Changing a nanobody against a SLAP domain protein

The starting design is a nanobody that leans on its CDR3 loop to hold a SLAP domain-containing protein from Bacillaceae.

Target: MTLLFEEKWDRTIAPRDRQMFQTIYEQNPIEKGRLKFVPVRAAFNHQGCVLASVCILNGTEDWLLQDRLLYYKEKDDVVAKERFTHDLIIPSMTAVPWTFIYHPNSFIQPPSLHNWDISL

Starting binder: QVQLVESGGGLVQAGGSLRLSCVVSGSISSDYEMGWYRQAPGKQRELVAAISSDGTTKYVDSVKGRFTISKDNAKKTVYLQMNSLKPEDTADYFCNLGSESNPFFNVWGQGTQVTVSS

Predicted starting complex, target first:
């Protein structure tokens, strides 16, 4: 139904990256009854954290990103898991870009950043 | 609104030195990383050096021992000291301010040209 940029994202994202998310949104229809995390980009920061950026597609009722355990997986192996709480409500039938940070103390095995996804 | 202004580029003989400066205007979060990138004609932009919010530095192998990145938080300025310059260092040099928490939060400067003659 819509692509929504959270306030800080909306102020900060470069026009080229905004267009990239628009393209991802157009290529990934929101499925009624399904919550999906479309992988966009993963990178390490200086501290060794994995910065996993996704487009969250919410086909369910309004979804609150509060106290959510999310798994970072590579080729079906759980590599990390962390519990997230943010001031974010994703309305029904709405896509929202987001970056999840996985800290090294959450790593079950070394991340490769290949063939990854995020799931509940 | 954050802006980055580079200066200090120019023409220099091989073996010479230059010091690039990048002044940041606007508000900066505490979780930023600053870096210098370069782009030679016909090539892709590459990282040269970066300095993290905690002061940790990294360098591309081709410049290790010759280039030094540093910052002055009071002046909101990052520097690239370039010594023992080689013709292959010829490029446009760009300052970058990036978030350590979100790879999509980036600001780029307009660039400053460095030309190293033999």

All structures and binding outcomes here are computed, not measured. Numbering runs sequentially along each chain.

The binder's Phe104 nestles between the target's helices and strands, flanked by Pro103 on target Leu51 and Phe105 against target Trp9. Binder Asn102 hydrogen-bonds to target Thr99, and CDR2 meets the target's His46 loop. Each mutant is compared with the template, the best design so far, and changes are always to the binder.

We begin with Glu33 to Gln, Glu100 to Phe and Phe104 to Ser. Glu33 grazes target His46, Glu100 makes a backbone hydrogen bond to target Asn45, and Phe104 touches target Trp9, Asp17, Met20, Phe21, Arg41 and Ser53. Scoring suggests much poorer binding. No reliable pose emerges, plausibly because serine cannot fill that largely hydrophobic pocket, though the other changes may contribute.

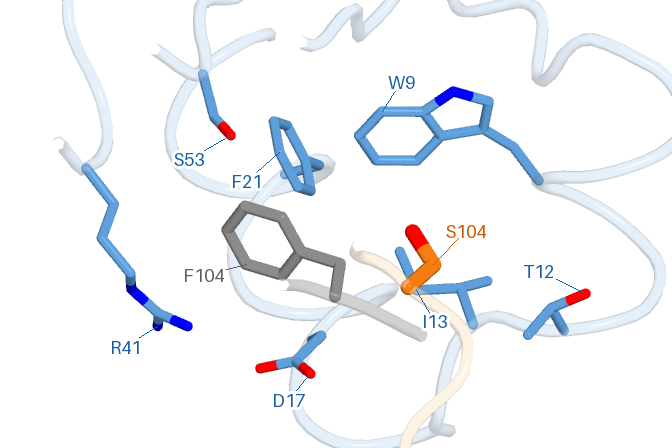
Phe104 to Ser, overlaid on the template's pose near target Trp9 and Phe21, with the old side chain gray, the new orange and target residues blue. Dashes in these pictures mark polar contacts in a single prediction; the text counts only contacts that most of the models share.

Next come Lys58 to Asn, Ser101 to Tyr and Phe105 to Leu. Lys58 has no stable contact, Ser101 brushes target Leu51, Thr99 and Ile101, and Phe105 rests on target Lys8, Trp9 and Thr12. The computed call is strongly unfavorable. The binder's placement becomes uncertain, perhaps partly because tyrosine crowds the loop.

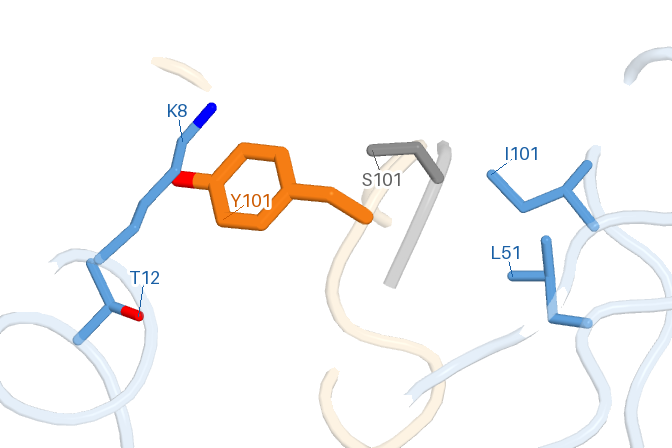
Ser101 to Tyr near target Leu51 and Ile101.

Met34 to Val alters a CDR1 residue with no lasting target contact. This mutant should bind far less avidly than the template, by prediction, and finds no convincing pose. Contacts don't explain this, but the position usually faces a nanobody's core, so valine may support the loops poorly.

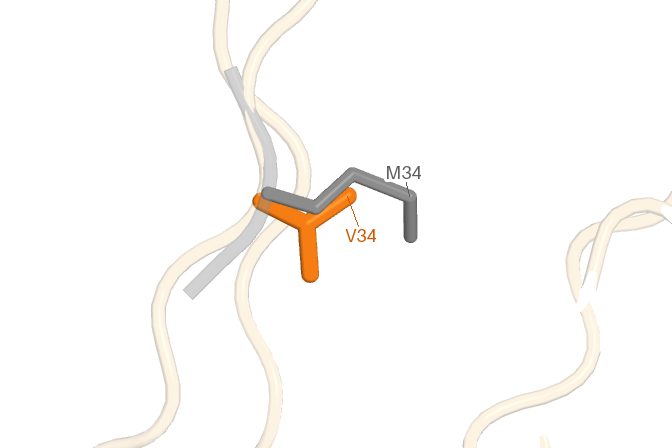
Met34 to Val, overlaid on the template's pose, with no target residue nearby.

Phe105 to Leu, now alone, replaces the ring lying on target Lys8, Trp9 and Thr12. Scoring suggests poorer binding. Leucine keeps the first two but loses Thr12, and new contacts elsewhere don't compensate. The broader ring probably covers this patch better.

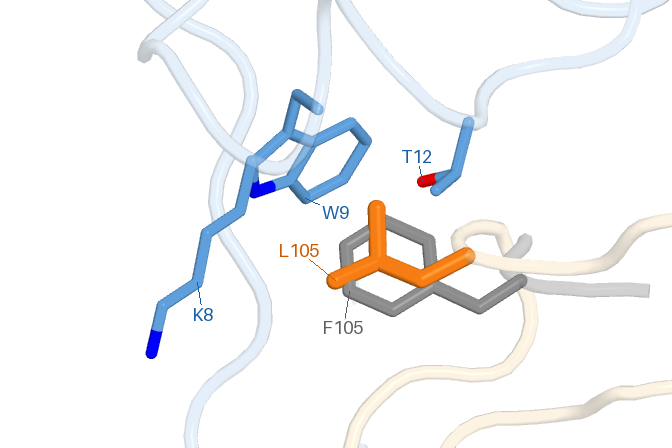
Phe105 to Leu beside target Lys8, Trp9 and Thr12.

Gly98 to Lys adds a side chain at the base of CDR3, where glycine makes no steady contact. The predicted effect on binding is favorable, and this becomes the template. Lysine makes none either, but binder Asn102 settles against target Thr99 and Phe104 reaches target Val40. Replacing a flexible glycine may steady the loop.

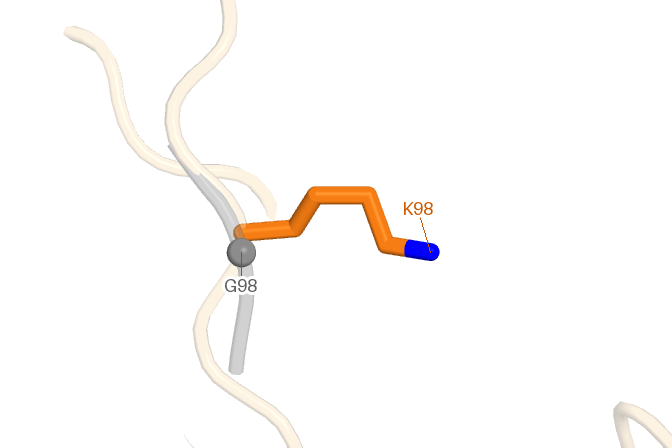
Gly98 to Lys, with no target residue nearby.

The next mutant combines Ser52 to Asp, Thr56 to Ser and Ser101 to Pro. Ser52 touches target His46, Thr56 is free of the target, and Ser101 meets target Ile101. It is expected to bind far less avidly. Proline keeps its partner, but Asp52 does not, the pose moves, and binder Glu100 loses its backbone bond. Proline may constrain the loop awkwardly, though it isn't tested alone.

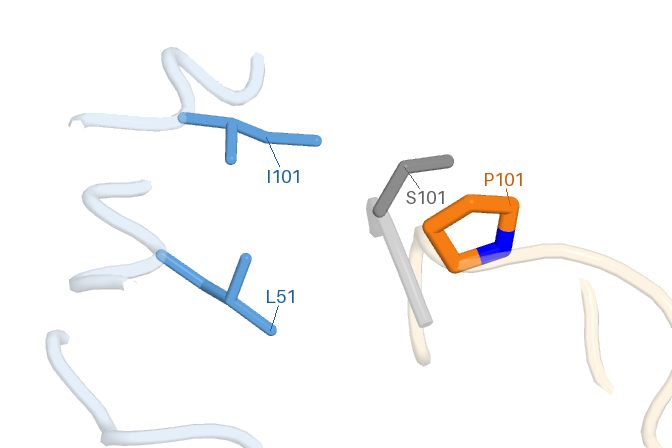
Ser101 to Pro near target Leu51 and Ile101.

Ser52 to Tyr, Glu100 to Ala and Phe104 to Asn alter the residues meeting target His46, Asn45 and the pocket, respectively. Scoring suggests much poorer binding, with no dependable pose. Polar asparagine seems ill suited to target Met20 and Phe21, but it is only one suspect.

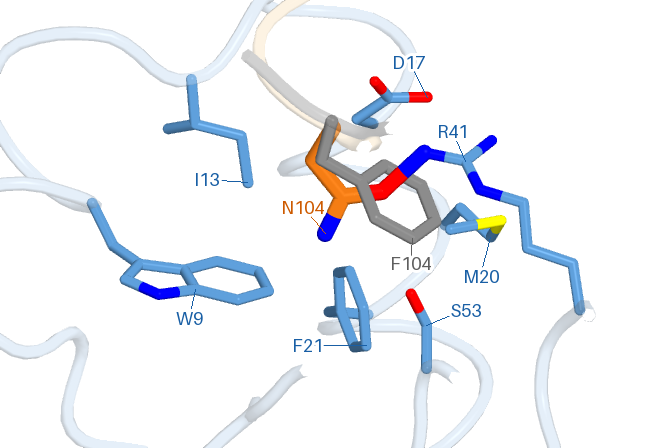
Phe104 to Asn near target Trp9, Met20 and Phe21.

Pro103 to Tyr replaces a residue lying against target Arg41 and Leu51. The computed call is neutral, so proline stays. Tyrosine touches target Ala43, Asn45 and Leu51 and hydrogen-bonds to the Phe44 backbone, while the Arg41 contact and binder Phe104's reach to target Val40 disappear. Gains and losses apparently cancel.

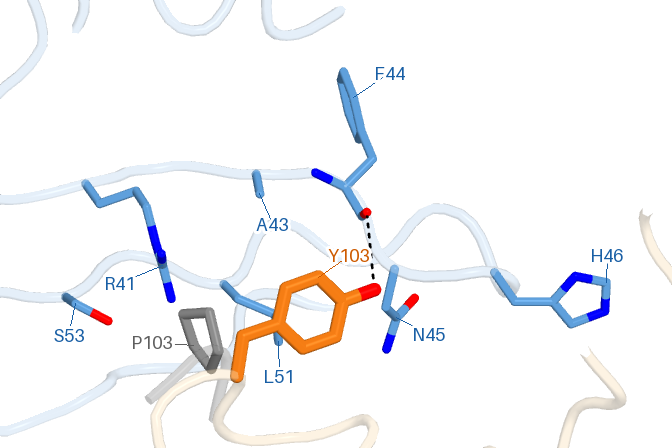
Pro103 to Tyr among target Ala43, Phe44, Asn45 and Leu51.

Asp54 to Asn, Ser101 to Asn and Phe105 to Leu come together. Asp54 skims target His46 and Gln47, Ser101 meets target Ile101, and Phe105 covers the Trp9 patch. Predicted binding is weaker than the template's. Leu105 keeps the patch and Asn101 gains a hydrogen bond to target Asn45, but binder Glu100 loses its own and Ser52 leaves target His46. The trade looks like a poor one.

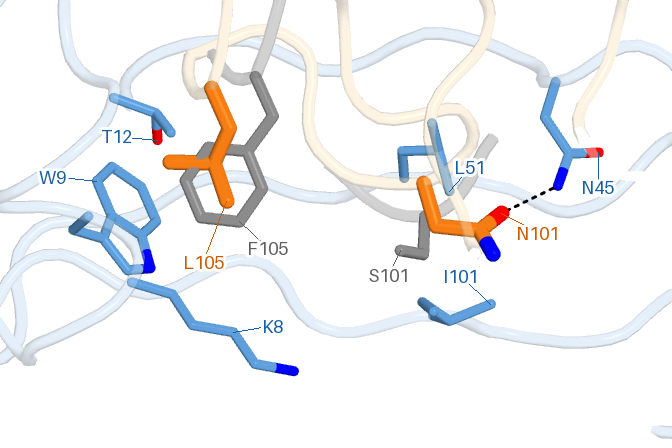
Phe105 to Leu and Ser101 to Asn near target Trp9, Asn45 and Ile101.

Ser52 to Ile, Glu100 to Val and Phe104 to Leu revisit the contacts with target His46, Asn45 and the pocket. Scoring suggests much poorer binding, and no clear pose forms. Hydrophobicity alone may not satisfy the pocket, although the accompanying changes blur that reading.

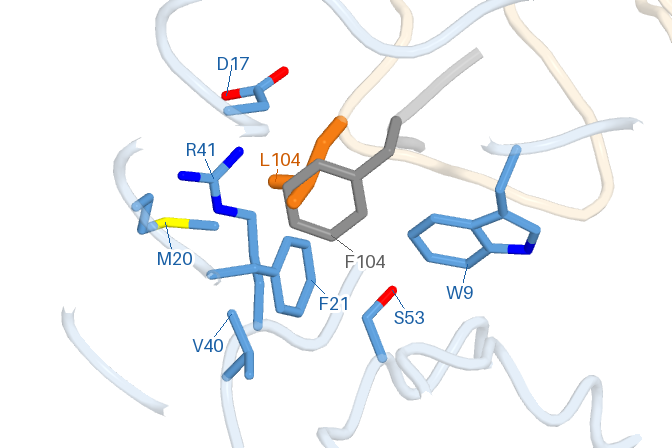
Phe104 to Leu near target Trp9, Met20 and Phe21.

Then come Thr56 to Ser, Asn102 to Gln and Phe105 to Tyr. Thr56 has no regular partner, Asn102 touches target Trp9 and bonds to Thr99, and Phe105 also adjoins Trp9. The predicted effect is strongly unfavorable. The complex has no trustworthy arrangement, perhaps because a longer amide and an added hydroxyl fit this spot badly.

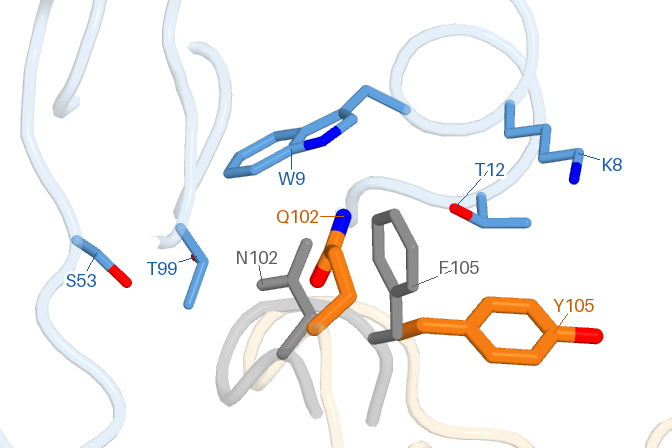
Asn102 to Gln and Phe105 to Tyr near target Trp9 and Thr99.

Glu33 to Ser, Lys58 to Asn and Ser101 to Arg replace residues that, respectively, graze target His46, lack a stable contact and meet target Ile101. This mutant is expected to bind more avidly and becomes the template. The pose shifts: Ser33 and binder Asn96 hydrogen-bond to target His46, while binder Tyr37 and Ala50 close around it. Arg101 keeps its partner, but Asn102 loses its Thr99 bond and Phe105 leaves the target. The smaller serine may make room for the histidine, though no change is isolated.

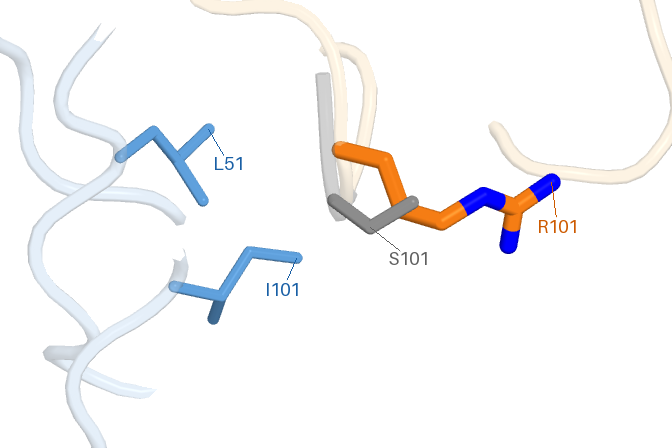
Ser101 to Arg near target Leu51 and Ile101.

Next are Gly35 to Phe, Asn58 to Thr and Phe104 to Leu. Gly35 and Asn58 lightly touch target His46, Asn58 also brushes target Gln47, and Phe104 occupies the pocket. Scoring suggests much poorer binding, without a credible pose. A ring at 35 could crowd the histidine, and leucine may underfill the pocket.

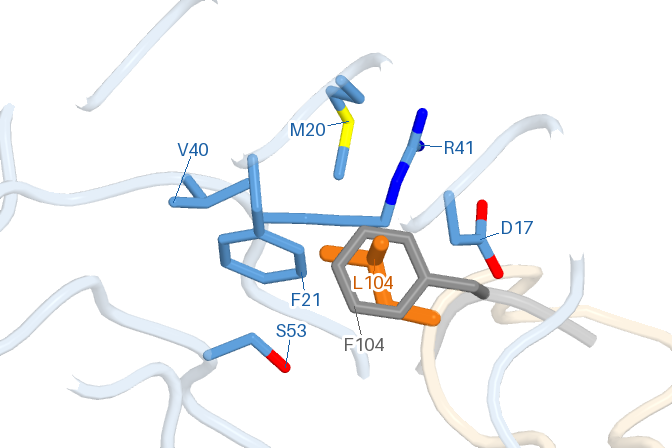
Phe104 to Leu near target Met20, Phe21 and Val40.

Ala50 to Thr enlarges a residue pressed against target His46. The computed call is unfavorable. The binder shifts and regains some earlier contacts, but Thr50, Tyr37, Asn96 and Lys98 all lose the histidine. The branched side chain is probably too bulky here.

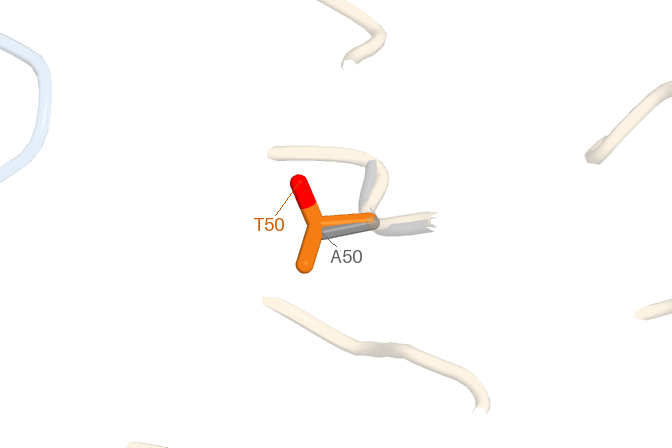
Ala50 to Thr, with the old binder overlaid on the new pose and no target residue nearby.

Asn106 to Asp adds a charge at a position with no persistent target contact. The mutant is predicted to bind about as avidly as the template, which stays. Binder Lys98 picks up target Asn45, but the aspartate finds no partner, which likely explains the indifference.

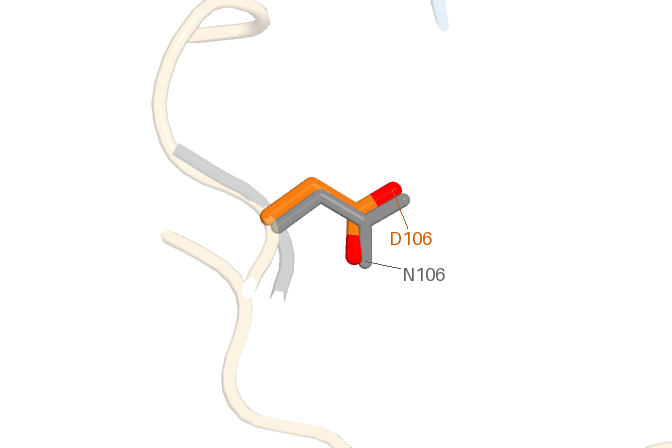
Asn106 to Asp, with no target residue nearby.

Ser33 to Glu, Lys98 to Arg and Arg101 to Glu alter two residues holding target His46 and one touching target Ile101. Scoring suggests poorer binding. Glu101 keeps its contact, but the pose moves and Glu33, Arg98, Tyr37, Ala50 and Asn96 of the binder all let go of the histidine. This fits a need for a small residue at 33, without proving it.

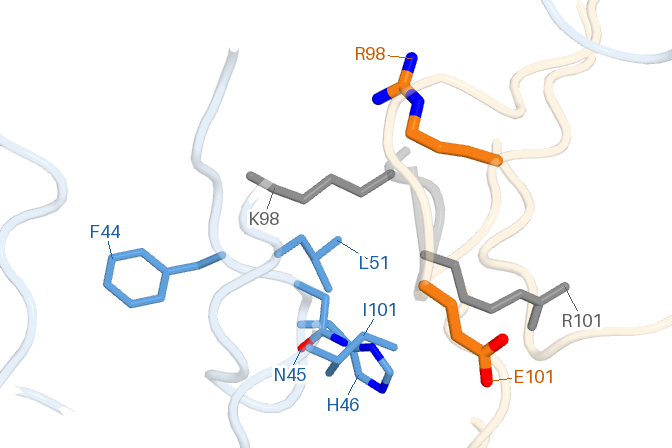
Arg101 to Glu and Lys98 to Arg near target His46 and Ile101.

Ser52 to Thr, Asp54 to Gly and Phe105 to Leu follow. Ser52 skims target Gln47, and the other two make no steady contact. The predicted effect is favorable, making this the template. The new residues add no contacts themselves, but binder Leu47 reaches target His46, Asn58 bonds to target Gln47, and Pro103 meets target Ala42. CDR2 may be settling more comfortably, and leucine at 105 presumably costs little now that the position is off the interface.

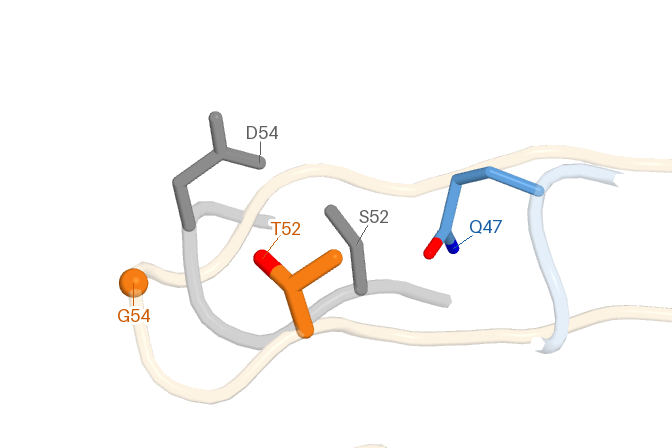
Ser52 to Thr and Asp54 to Gly near target Gln47.

That mutant is the best overall, with a confidently modelled interface and far better predicted binding than the start. It carries Ser33, Thr52, Gly54, Asn58, Lys98, Arg101 and Leu105.

Final binder: QVQLVESGGGLVQAGGSLRLSCVVSGSISSDYSMGWYRQAPGKQRELVAAITSGGTTNYVDSVKGRFTISKDNAKKTVYLQMNSLKPEDTADYFCNLKSERNPFLNVWGQGTQVTVSS

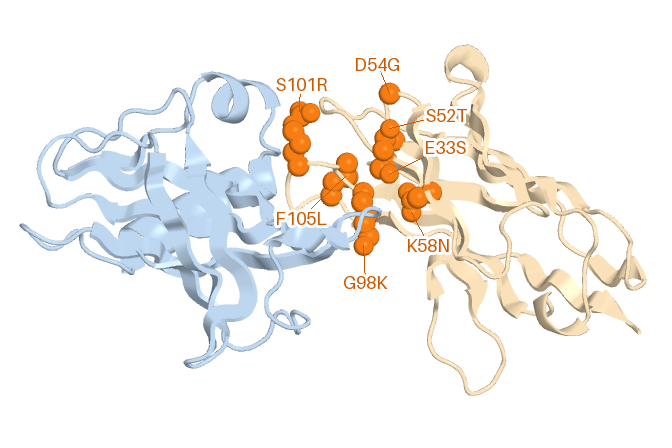
The final complex, target pale blue and binder pale orange, with changed side chains as orange spheres.

The predictions favor two anchors. One is binder Phe104 in the pocket around target Trp9, Met20, Phe21 and Val40, with Pro103 or a tyrosine on the adjoining strands. Every mutant lacking Phe104 loses its pose, though each has other changes too. The second is a cradle for target His46: small Ser33 and Ala50, Tyr37 and Leu47 for packing, and polar Asn58 and Asn96 for hydrogen bonds. Between the anchors, binder Lys98 bonds to the target's Phe44 backbone, Glu100's backbone holds target Asn45, and Arg101 lies on target Ile101.

The predictions argue against crowding the histidine, shrinking Phe104 or swapping Met34 for valine. At binder position 105, they favor phenylalanine while it touches the target, and accept leucine once the pose moves it away.